# Side-chain swaps in a minibinder against an Acetobacter cytochrome c domain-containing protein

Target sequence: MKFKTLVLCSALTAAATFQAHAARAADGAALYGANCGICHQADGMGVPGQFPTLKGRIGKIAGSPEGKTYVEHVVLNGLTGSITAGGASYAGYMPTFSSQSDDDLAAILTYVASLGGTGATPTFTAAEIKAARATPVAAPALVDERKALDAKHPLP

Starting binder: QGFERFEKDGNILVFMYFKGRLTVLLQDKDGNLKSSPIMNVSEEEFKRIKKEYLEAFEKYVKGEEVELFSQ

A model of the two together, with the target as the first chain:
């Protein structure tokens, strides 16, 4: 009686542990679909002239500490003004997603950074998101942050 | 200020509002996306417009022809 009950409890605990890991890995892709995909599209290609391409770009941008911080600031603070991405010009805007949890934003950005990547791609952590919240940058000033980043690490 | 998503019967309605710029996105069951940008929208005007679009969305999902979502 005790032995059978312990085995069932152990099996359920092990299954829950695996489910938790699988759920976190899948959450980035699912959260992207729910929050980003209608604009940037399921494949991250965006919409020409309206929503910039993310695929193959964000992982490269996030390849430096300054690039990771910039990407974090964009999702936390929003973006306005003209930018160039992939050789195309965009004069739209991106709203803030600061109402999302640090864990959710980290999972989203890690997934986005993986799009179109070859080999190991950058990861984002909840602690990094929390740190970026503590250094807020107004959406208009992010154009200057982007320009400075581009001068040091040419953006794709 | 931000992003709000409503989904019913495979149709998706999104409000993207930031600093007086509103974009209403409608994606139908087939994945066709319509984008409707509206400039100079106050937060009070956004509340009114959101209610109007949500009411229209309910009719649209039922298969009714709705002027707000027509080309």
């Amino acid at each position: 009686m005790k032995f059978k009950t312990l085995v069932l409890c152990s099996a359920l605990t092990a299954a829950a542990t695996f489910q938790a890991h699988a759920a976190r890995a899948a959450d980035g892709a699912a959260l992207y679909g729910a929050n980003c995909g209608i604009c940037h599209q399921a494949d991250g290609m965006g919409v020409p002239g309206q929503f910039p391409t993310l695929k193959g770009r964000i992982g490269k941008i996030a390849g430096s500490p300054e690039g990771k911080t910039y990407v974090e600031h964009v999702v936390l603070n929003g973006l306005t003004g003209s930018i160039t991405a992939g050789g195309a010009s965009y004069a739209g805007y991106m709203p803030t997603f600061s109402s999302q949890s640090d864990d959710d934003l980290a999972a989203i950005l890690t997934y986005v950074a993986s799009l179109g990547g070859t080999g190991a791609t950058p990861t984002f952590t909840a602690a990094e998101i929390k740190a970026a919240r503590a250094t807020p940058v107004a959406a208009p000033a992010l154009v200057d942050e982007r320009k400075a980043l581009d001068a040091k690490h040419p953006l794709p | 200020q931000g992003f709000e998503r409503f989904e019913k019967d495979g149709n998706i309605l999104v409000f993207m509002y930031f600093k007086g710029r509103l974009t209403v996105l409608l994606q139908d069951k087939d994945g066709n996306l319509k984008s409707s940008p509206i400039m100079n929208v106050s937060e009070e005007e956004f509340k009114r417009i959101k209610k109007e679009y949500l009411e229209a969305f309910e009719k649209y999902v039922k298969g009714e022809e709705v002027e707000l979502f027509s080309q």

All structures and binding effects described here were computed rather than measured, and may be mistaken.

## Trial 1: T23M + Q27W

When T23M + Q27W was introduced into the starting design, which served as the first reference, predicted binding declined sharply. Binder Thr23 had hydrogen-bonded to target Tyr93, and binder Gln27 had rested against target Ile38, both from the third strand. The variant could not be placed reliably, perhaps because the larger side chains crowded the interface.

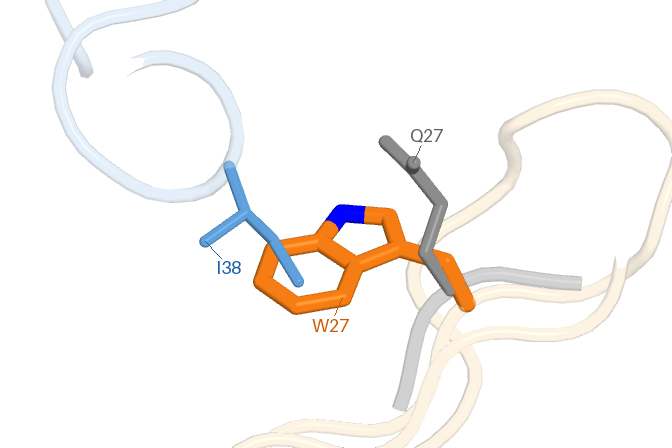
Q27W near target Ile38, overlaid on the reference pose, with the old side chain gray, the new one orange and target residues blue. Dashes in these pictures mark polar contacts in a single prediction; only those that persist from model to model count as bonds in the text.

## Trial 2: R21L + T23V + L33W

Introducing R21L + T23V + L33W greatly decreased predicted affinity. Binder Arg21 had lain against target Gly92 and Tyr93, and the binder's loop residue Leu33 against target Ile38. Valine removed the hydroxyl at binder position 23 and tryptophan added bulk to the loop, but no dependable pose emerged to distinguish these effects.

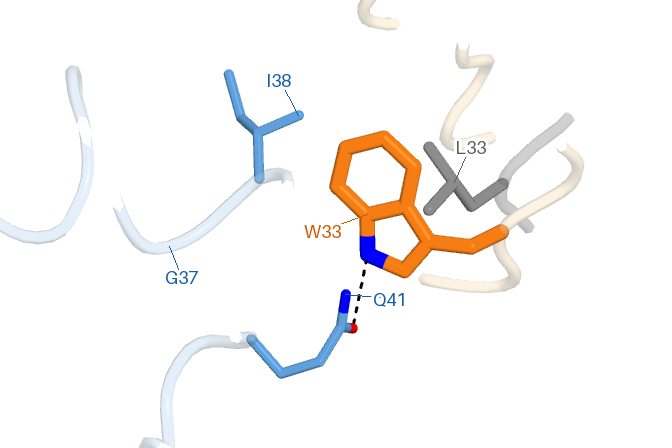
L33W beside target Gly37, Ile38 and Gln41.

## Trial 3: M16L + F18L

With M16L + F18L, the binder's modelled hold loosened. On its second strand, Met16 had contacted target Tyr93 and Pro95, while Phe18 had covered a broad patch including those residues and Thr80. The new arrangement was uncertain, but leucine's shorter reach may have left this surface poorly covered.

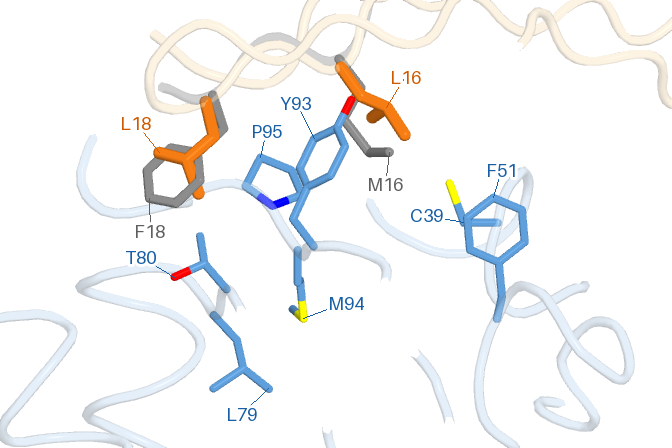
M16L + F18L near target Thr80, Tyr93 and Pro95.

## Trial 4: M16N + F18L + I38L

The predicted consequence of M16N + F18L + I38L for complex formation was a loss, with no reliable pose. Asparagine put a short polar group where binder Met16 had met target Tyr93 and Pro95, and the ring at binder position 18 was again removed. The binder's own Ile38, on the fourth strand, had made no consistent target contact.

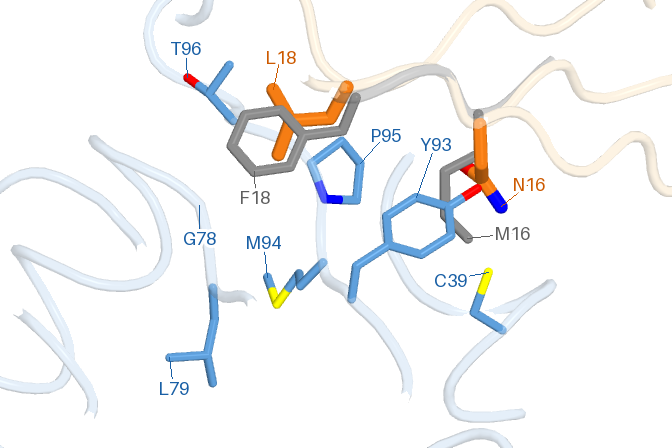
M16N + F18L, overlaid on the reference pose, near target Tyr93, Met94 and Pro95.

## Trial 5: F3L + V14T

When F3L + V14T was introduced, computed binding declined. Binder Phe3, on the first strand, had touched target Asn35, Ile38 and Phe97, and binder Val14 had also met target Ile38. Shrinking one and making the other polar plausibly eroded this hydrophobic contact, although the variant's position was unresolved.

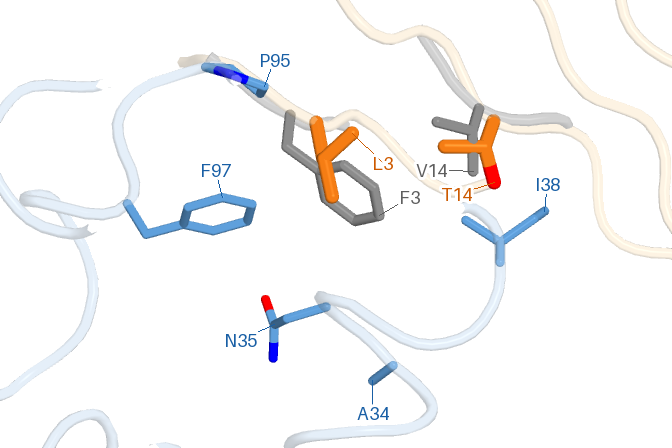
F3L + V14T near target Asn35, Ile38 and Phe97.

## Trial 6: F18S + L33I + S35A

Introducing F18S + L33I + S35A markedly decreased expected affinity and left no trustworthy pose. Serine was probably too small to cover the patch beneath binder Phe18. In the binder's loop, isoleucine reshaped a contact with target Ile38, and alanine removed the hydroxyl of Ser35, which had bonded to target Gln50.

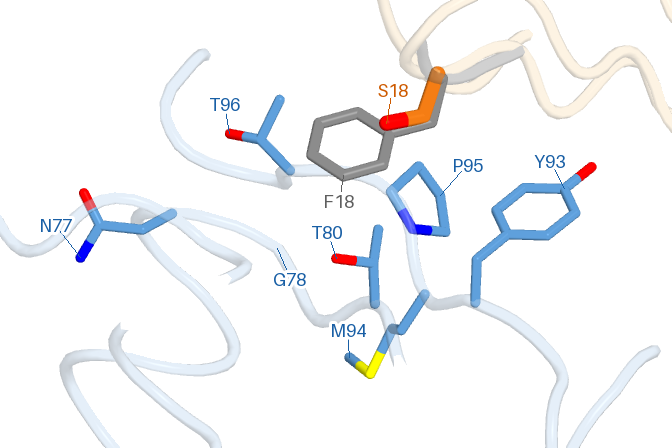
F18S, overlaid on the reference pose, near target Thr80, Tyr93 and Pro95.

## Trial 7: F18Y + L25R

With F18Y + L25R, the modelled hold tightened, and this variant became the reference. Binder Leu25, on the third strand, had touched only target Ile38. Arginine lay along target Ile38, Cys39 and Phe51 and hydrogen-bonded to Gln41 and the Ile38 backbone. Its long aliphatic stem and polar tip appeared well suited to this mixed surface. Binder Tyr18 kept a narrower footprint than phenylalanine, on target Thr80 and Tyr93.

The pose also shifted. Binder Phe3 left target Asn35, Ile38 and Phe97 for Pro95, binder Gln1 reached target Tyr93, and binder Arg5 bonded to the backbone of target Ala34. Neither swap was tested alone, so the gain belonged to the pair.

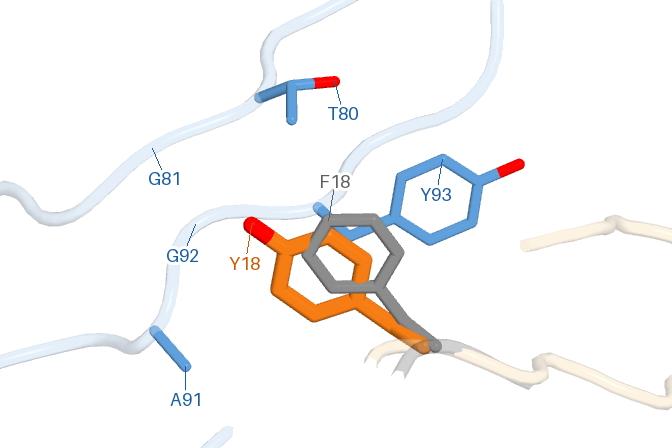
F18Y near target Thr80, Gly92 and Tyr93, with the old binder overlaid on the new pose.

## Trial 8: R25F + Q27E

For R25F + Q27E, the predicted result was a loss of binding. In the reference, binder Arg25 and Gln27 both hydrogen-bonded to the backbone of target Ile38, and Gln27 also to that of Gly33. Neither phenylalanine nor ionized glutamate has a side-chain donor for such bonds. The binder adopted a different pose, with its Phe25 on target Phe51, Tyr93 and Pro95 and its Glu27 bonded to target Tyr93.

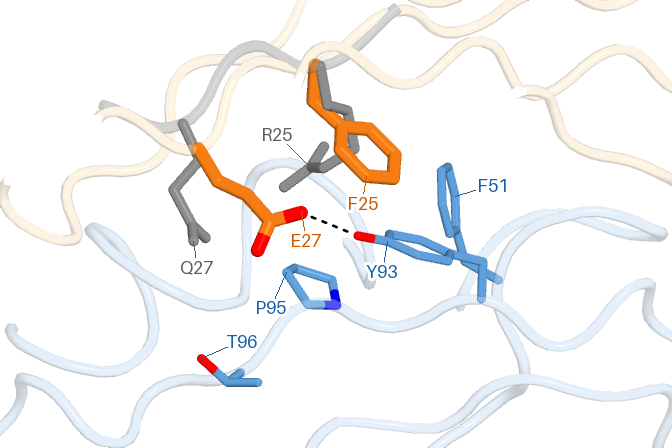
R25F + Q27E near target Phe51, Tyr93 and Pro95, with the old binder overlaid on the new pose.

## Trial 9: R5S + R25L + Q27I

When R5S + R25L + Q27I was introduced, predicted binding declined. All three original residues had bonded to the target backbone between Gly33 and Ile38. In the altered pose, binder Ser5 had no consistent partner, while binder Leu25 and Ile27 moved onto target Tyr93. Hydrophobic contact there apparently did not compensate for the lost polar anchors.

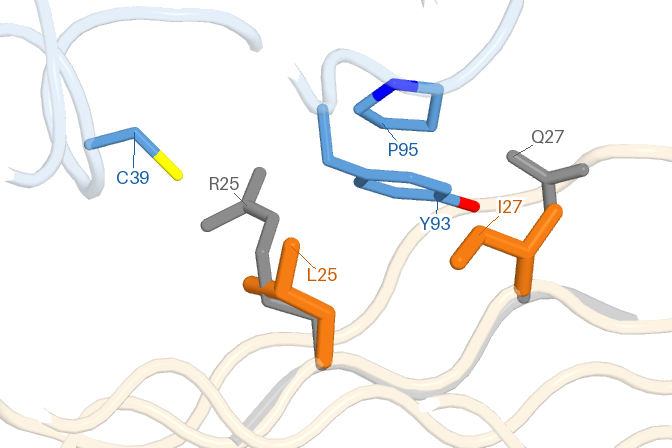
R25L + Q27I near target Cys39, Tyr93 and Pro95, with the old binder overlaid on the new pose.

## Trial 10: I12L + R25K

Introducing I12L + R25K decreased computed affinity substantially, and the binder could not be positioned with confidence. Leucine changed the branching of binder Ile12, which had sat on target Ala34 and Ile38. Lysine preserved the charge of binder Arg25 but lacked its broad guanidinium group, which may have been needed to bridge target Ile38 and Gln41.

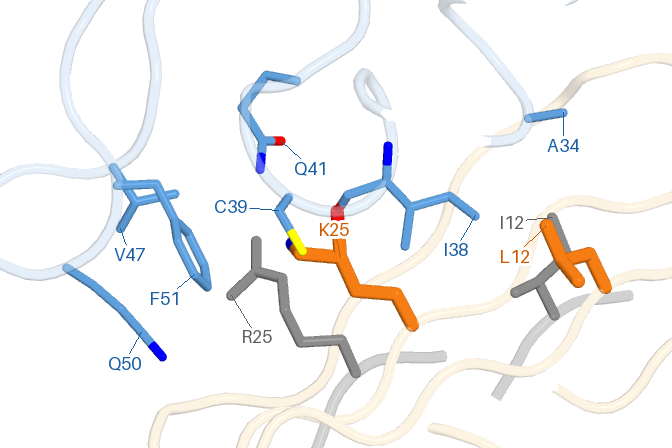
I12L + R25K near target Ala34, Ile38, Gln41 and Phe51.

## Trial 11: F3I + I38V

With F3I + I38V, the predicted hold loosened considerably and the pose became uncertain. Binder Phe3 had lain against the rings of target Tyr93 and Pro95, whereas binder Ile38 had only grazed target Gln50. Loss of the aromatic face was the likelier cause, though it was not isolated.

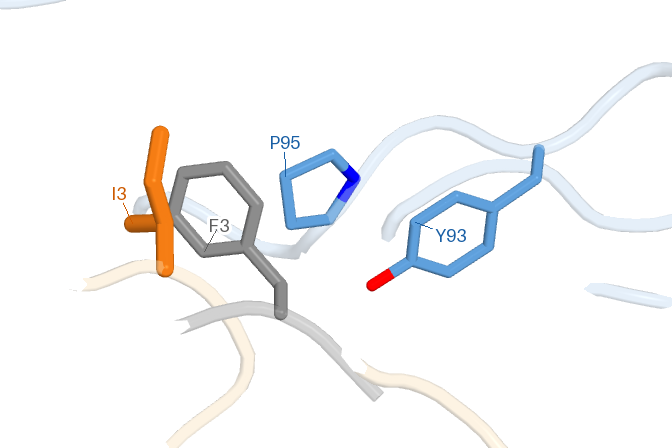
F3I beside target Tyr93 and Pro95.

## Trial 12: Q1D + V14I + Q27E

The computed effect of Q1D + V14I + Q27E on complex formation was a large loss, without a settled pose. Aspartate put a negative charge where binder Gln1 had met target Tyr93, and isoleucine enlarged binder Val14 beside target Ile38. Glutamate again removed the amide of binder Gln27, a probable liability opposite the target's backbone carbonyls.

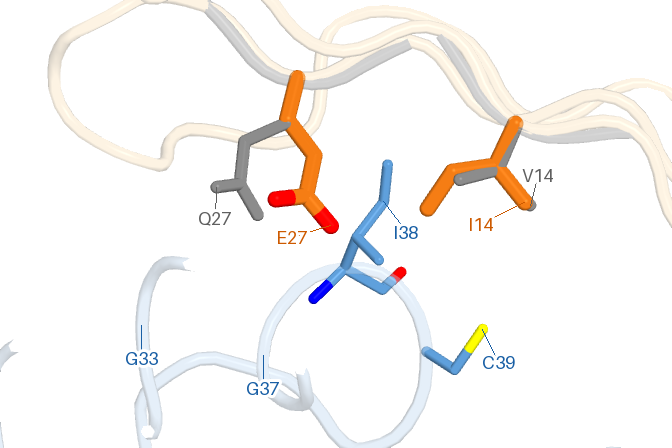
V14I + Q27E, overlaid on the reference pose, near target Gly33, Gly37 and Ile38.

## Trial 13: R25A + I38H

When R25A + I38H was introduced, expected binding fell steeply and no credible pose remained. Alanine could presumably span none of the distance that binder Arg25 had covered to target Ile38, Cys39, Gln41 and Phe51. Histidine at binder position 38, peripheral to the interface, may also have contributed.

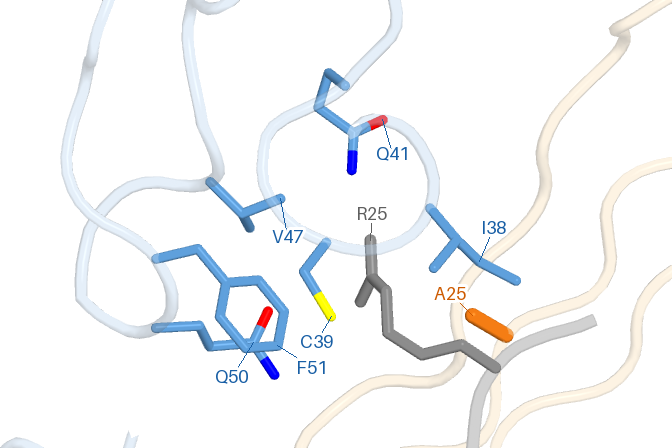
R25A near target Ile38, Cys39, Gln41 and Phe51.

## Trial 14: V14I + M16W + I38M

Introducing V14I + M16W + I38M greatly increased predicted affinity, and the variant became the reference. Binder Met16 had contacted target Phe51 and Tyr93. Tryptophan kept both, added target Gly92 and hydrogen-bonded to the Tyr93 backbone, suggesting a good match for the broad indole ring and its NH donor. Binder Ile14 stayed on target Ile38, and binder Met38, like its predecessor, only brushed target Gln50.

Binder Gly2, Phe3 and Tyr17 gained backbone hydrogen bonds to target Tyr93, while binder Tyr18 lost target Thr80. Tryptophan offered the clearest explanation for the gain, but its share could not be separated from those of the other swaps.

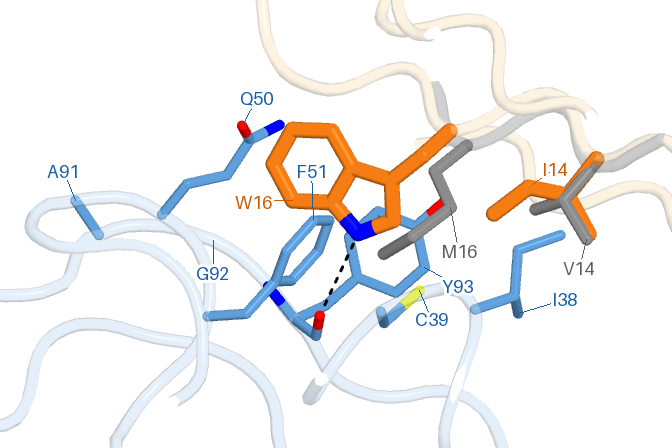
V14I + M16W near target Ile38, Phe51, Gly92 and Tyr93.

## Trial 15: Q1F + I12F + R25V

With Q1F + I12F + R25V, the modelled hold loosened drastically, leaving the placement undetermined. Valine could not reproduce the side-chain bond from binder Arg25 to the backbone of target Ile38. The phenylalanines added bulk beside target Tyr93 and over target Ala34 and Ile38, where room may have been limited.

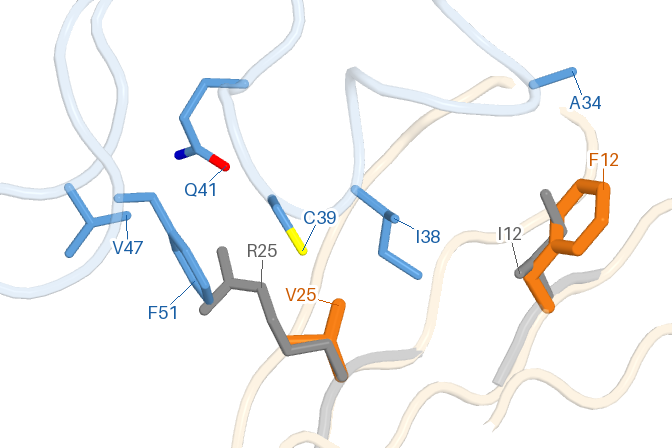
I12F + R25V, overlaid on the reference pose, near target Ala34, Ile38 and Phe51.

## Trial 16: Q1W + Y18Q + R25L

Q1W + Y18Q + R25L brought a large predicted loss of binding and no convincing pose. Glutamine removed the ring of binder Tyr18 from target Ala91, Gly92 and Tyr93, and tryptophan enlarged the binder's N-terminus nearby. Leucine restored the starting residue at binder position 25, giving up arginine's hydrogen bond.

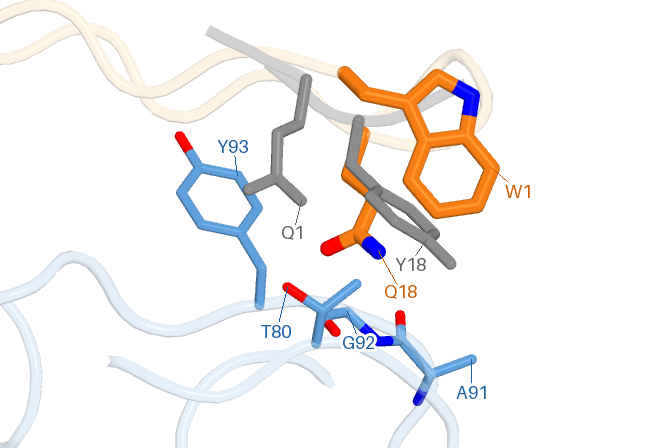
Q1W + Y18Q near target Ala91, Gly92 and Tyr93.

## Trial 17: Q1D + W16M + R25V

When Q1D + W16M + R25V was introduced, computed binding declined severely. The swaps removed the binder's Trp16 and Arg25, which had both contacted target Phe51 and bonded to the target backbone, and placed an acid at its N-terminus. Losing two such anchors probably mattered, although no reliable pose was available to confirm it.

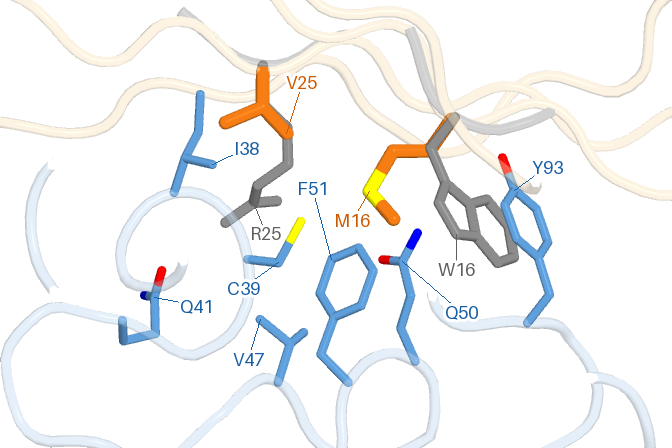
W16M + R25V, overlaid on the reference pose, near target Ile38, Phe51 and Tyr93.

## Trial 18: R5A + Y18H

Introducing R5A + Y18H strongly decreased predicted affinity, and the pose was ambiguous. Alanine removed the side chain with which binder Arg5 had reached the backbone of target Ala34. Histidine, smaller and more polar than binder Tyr18, may have covered target Ala91, Gly92 and Tyr93 less well.

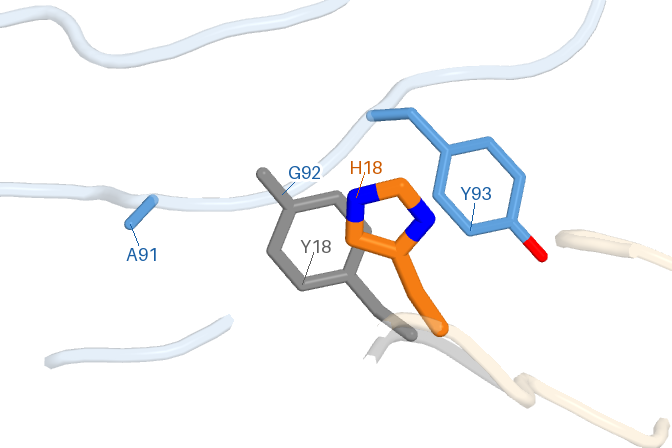
Y18H, overlaid on the reference pose, near target Ala91, Gly92 and Tyr93.

## The resulting design and the target's preferences

The best design came from trial 14 and carried V14I + M16W + F18Y + L25R + I38M. It was predicted to bind far better than the starting design, with a confidently modelled interface.

Final binder: QGFERFEKDGNILIFWYYKGRLTVRLQDKDGNLKSSPMMNVSEEEFKRIKKEYLEAFEKYVKGEEVELFSQ

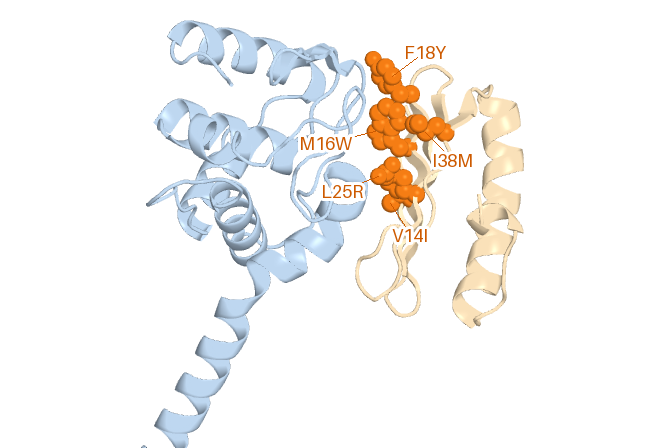
The whole final complex, with the target pale blue, the binder pale orange and side chains differing from the start as orange spheres.

The predictions favored a binder that engaged two target regions. Around the loop bearing target Tyr93, they favored aromatic side chains: binder Phe3 on target Tyr93 and Pro95, binder Trp16 on target Phe51, Gly92 and Tyr93, and binder Tyr18 along target Ala91 to Tyr93. The binder's backbone supplied further hydrogen bonds there.

At the helix bearing target Ile38, they favored aliphatic side chains at binder positions 12 and 14, flanked by long hydrogen-bond donors. Binder Arg5, Arg25 and Gln27 together reached the backbone of target Gly33, Ala34 and Ile38.

The predictions disfavored smaller replacements for the aromatics, acidic residues at binder positions 1 and 27, and every tested replacement of binder Arg25, even lysine. Because all swaps were made in combination, these preferences remained inferences about the individual positions.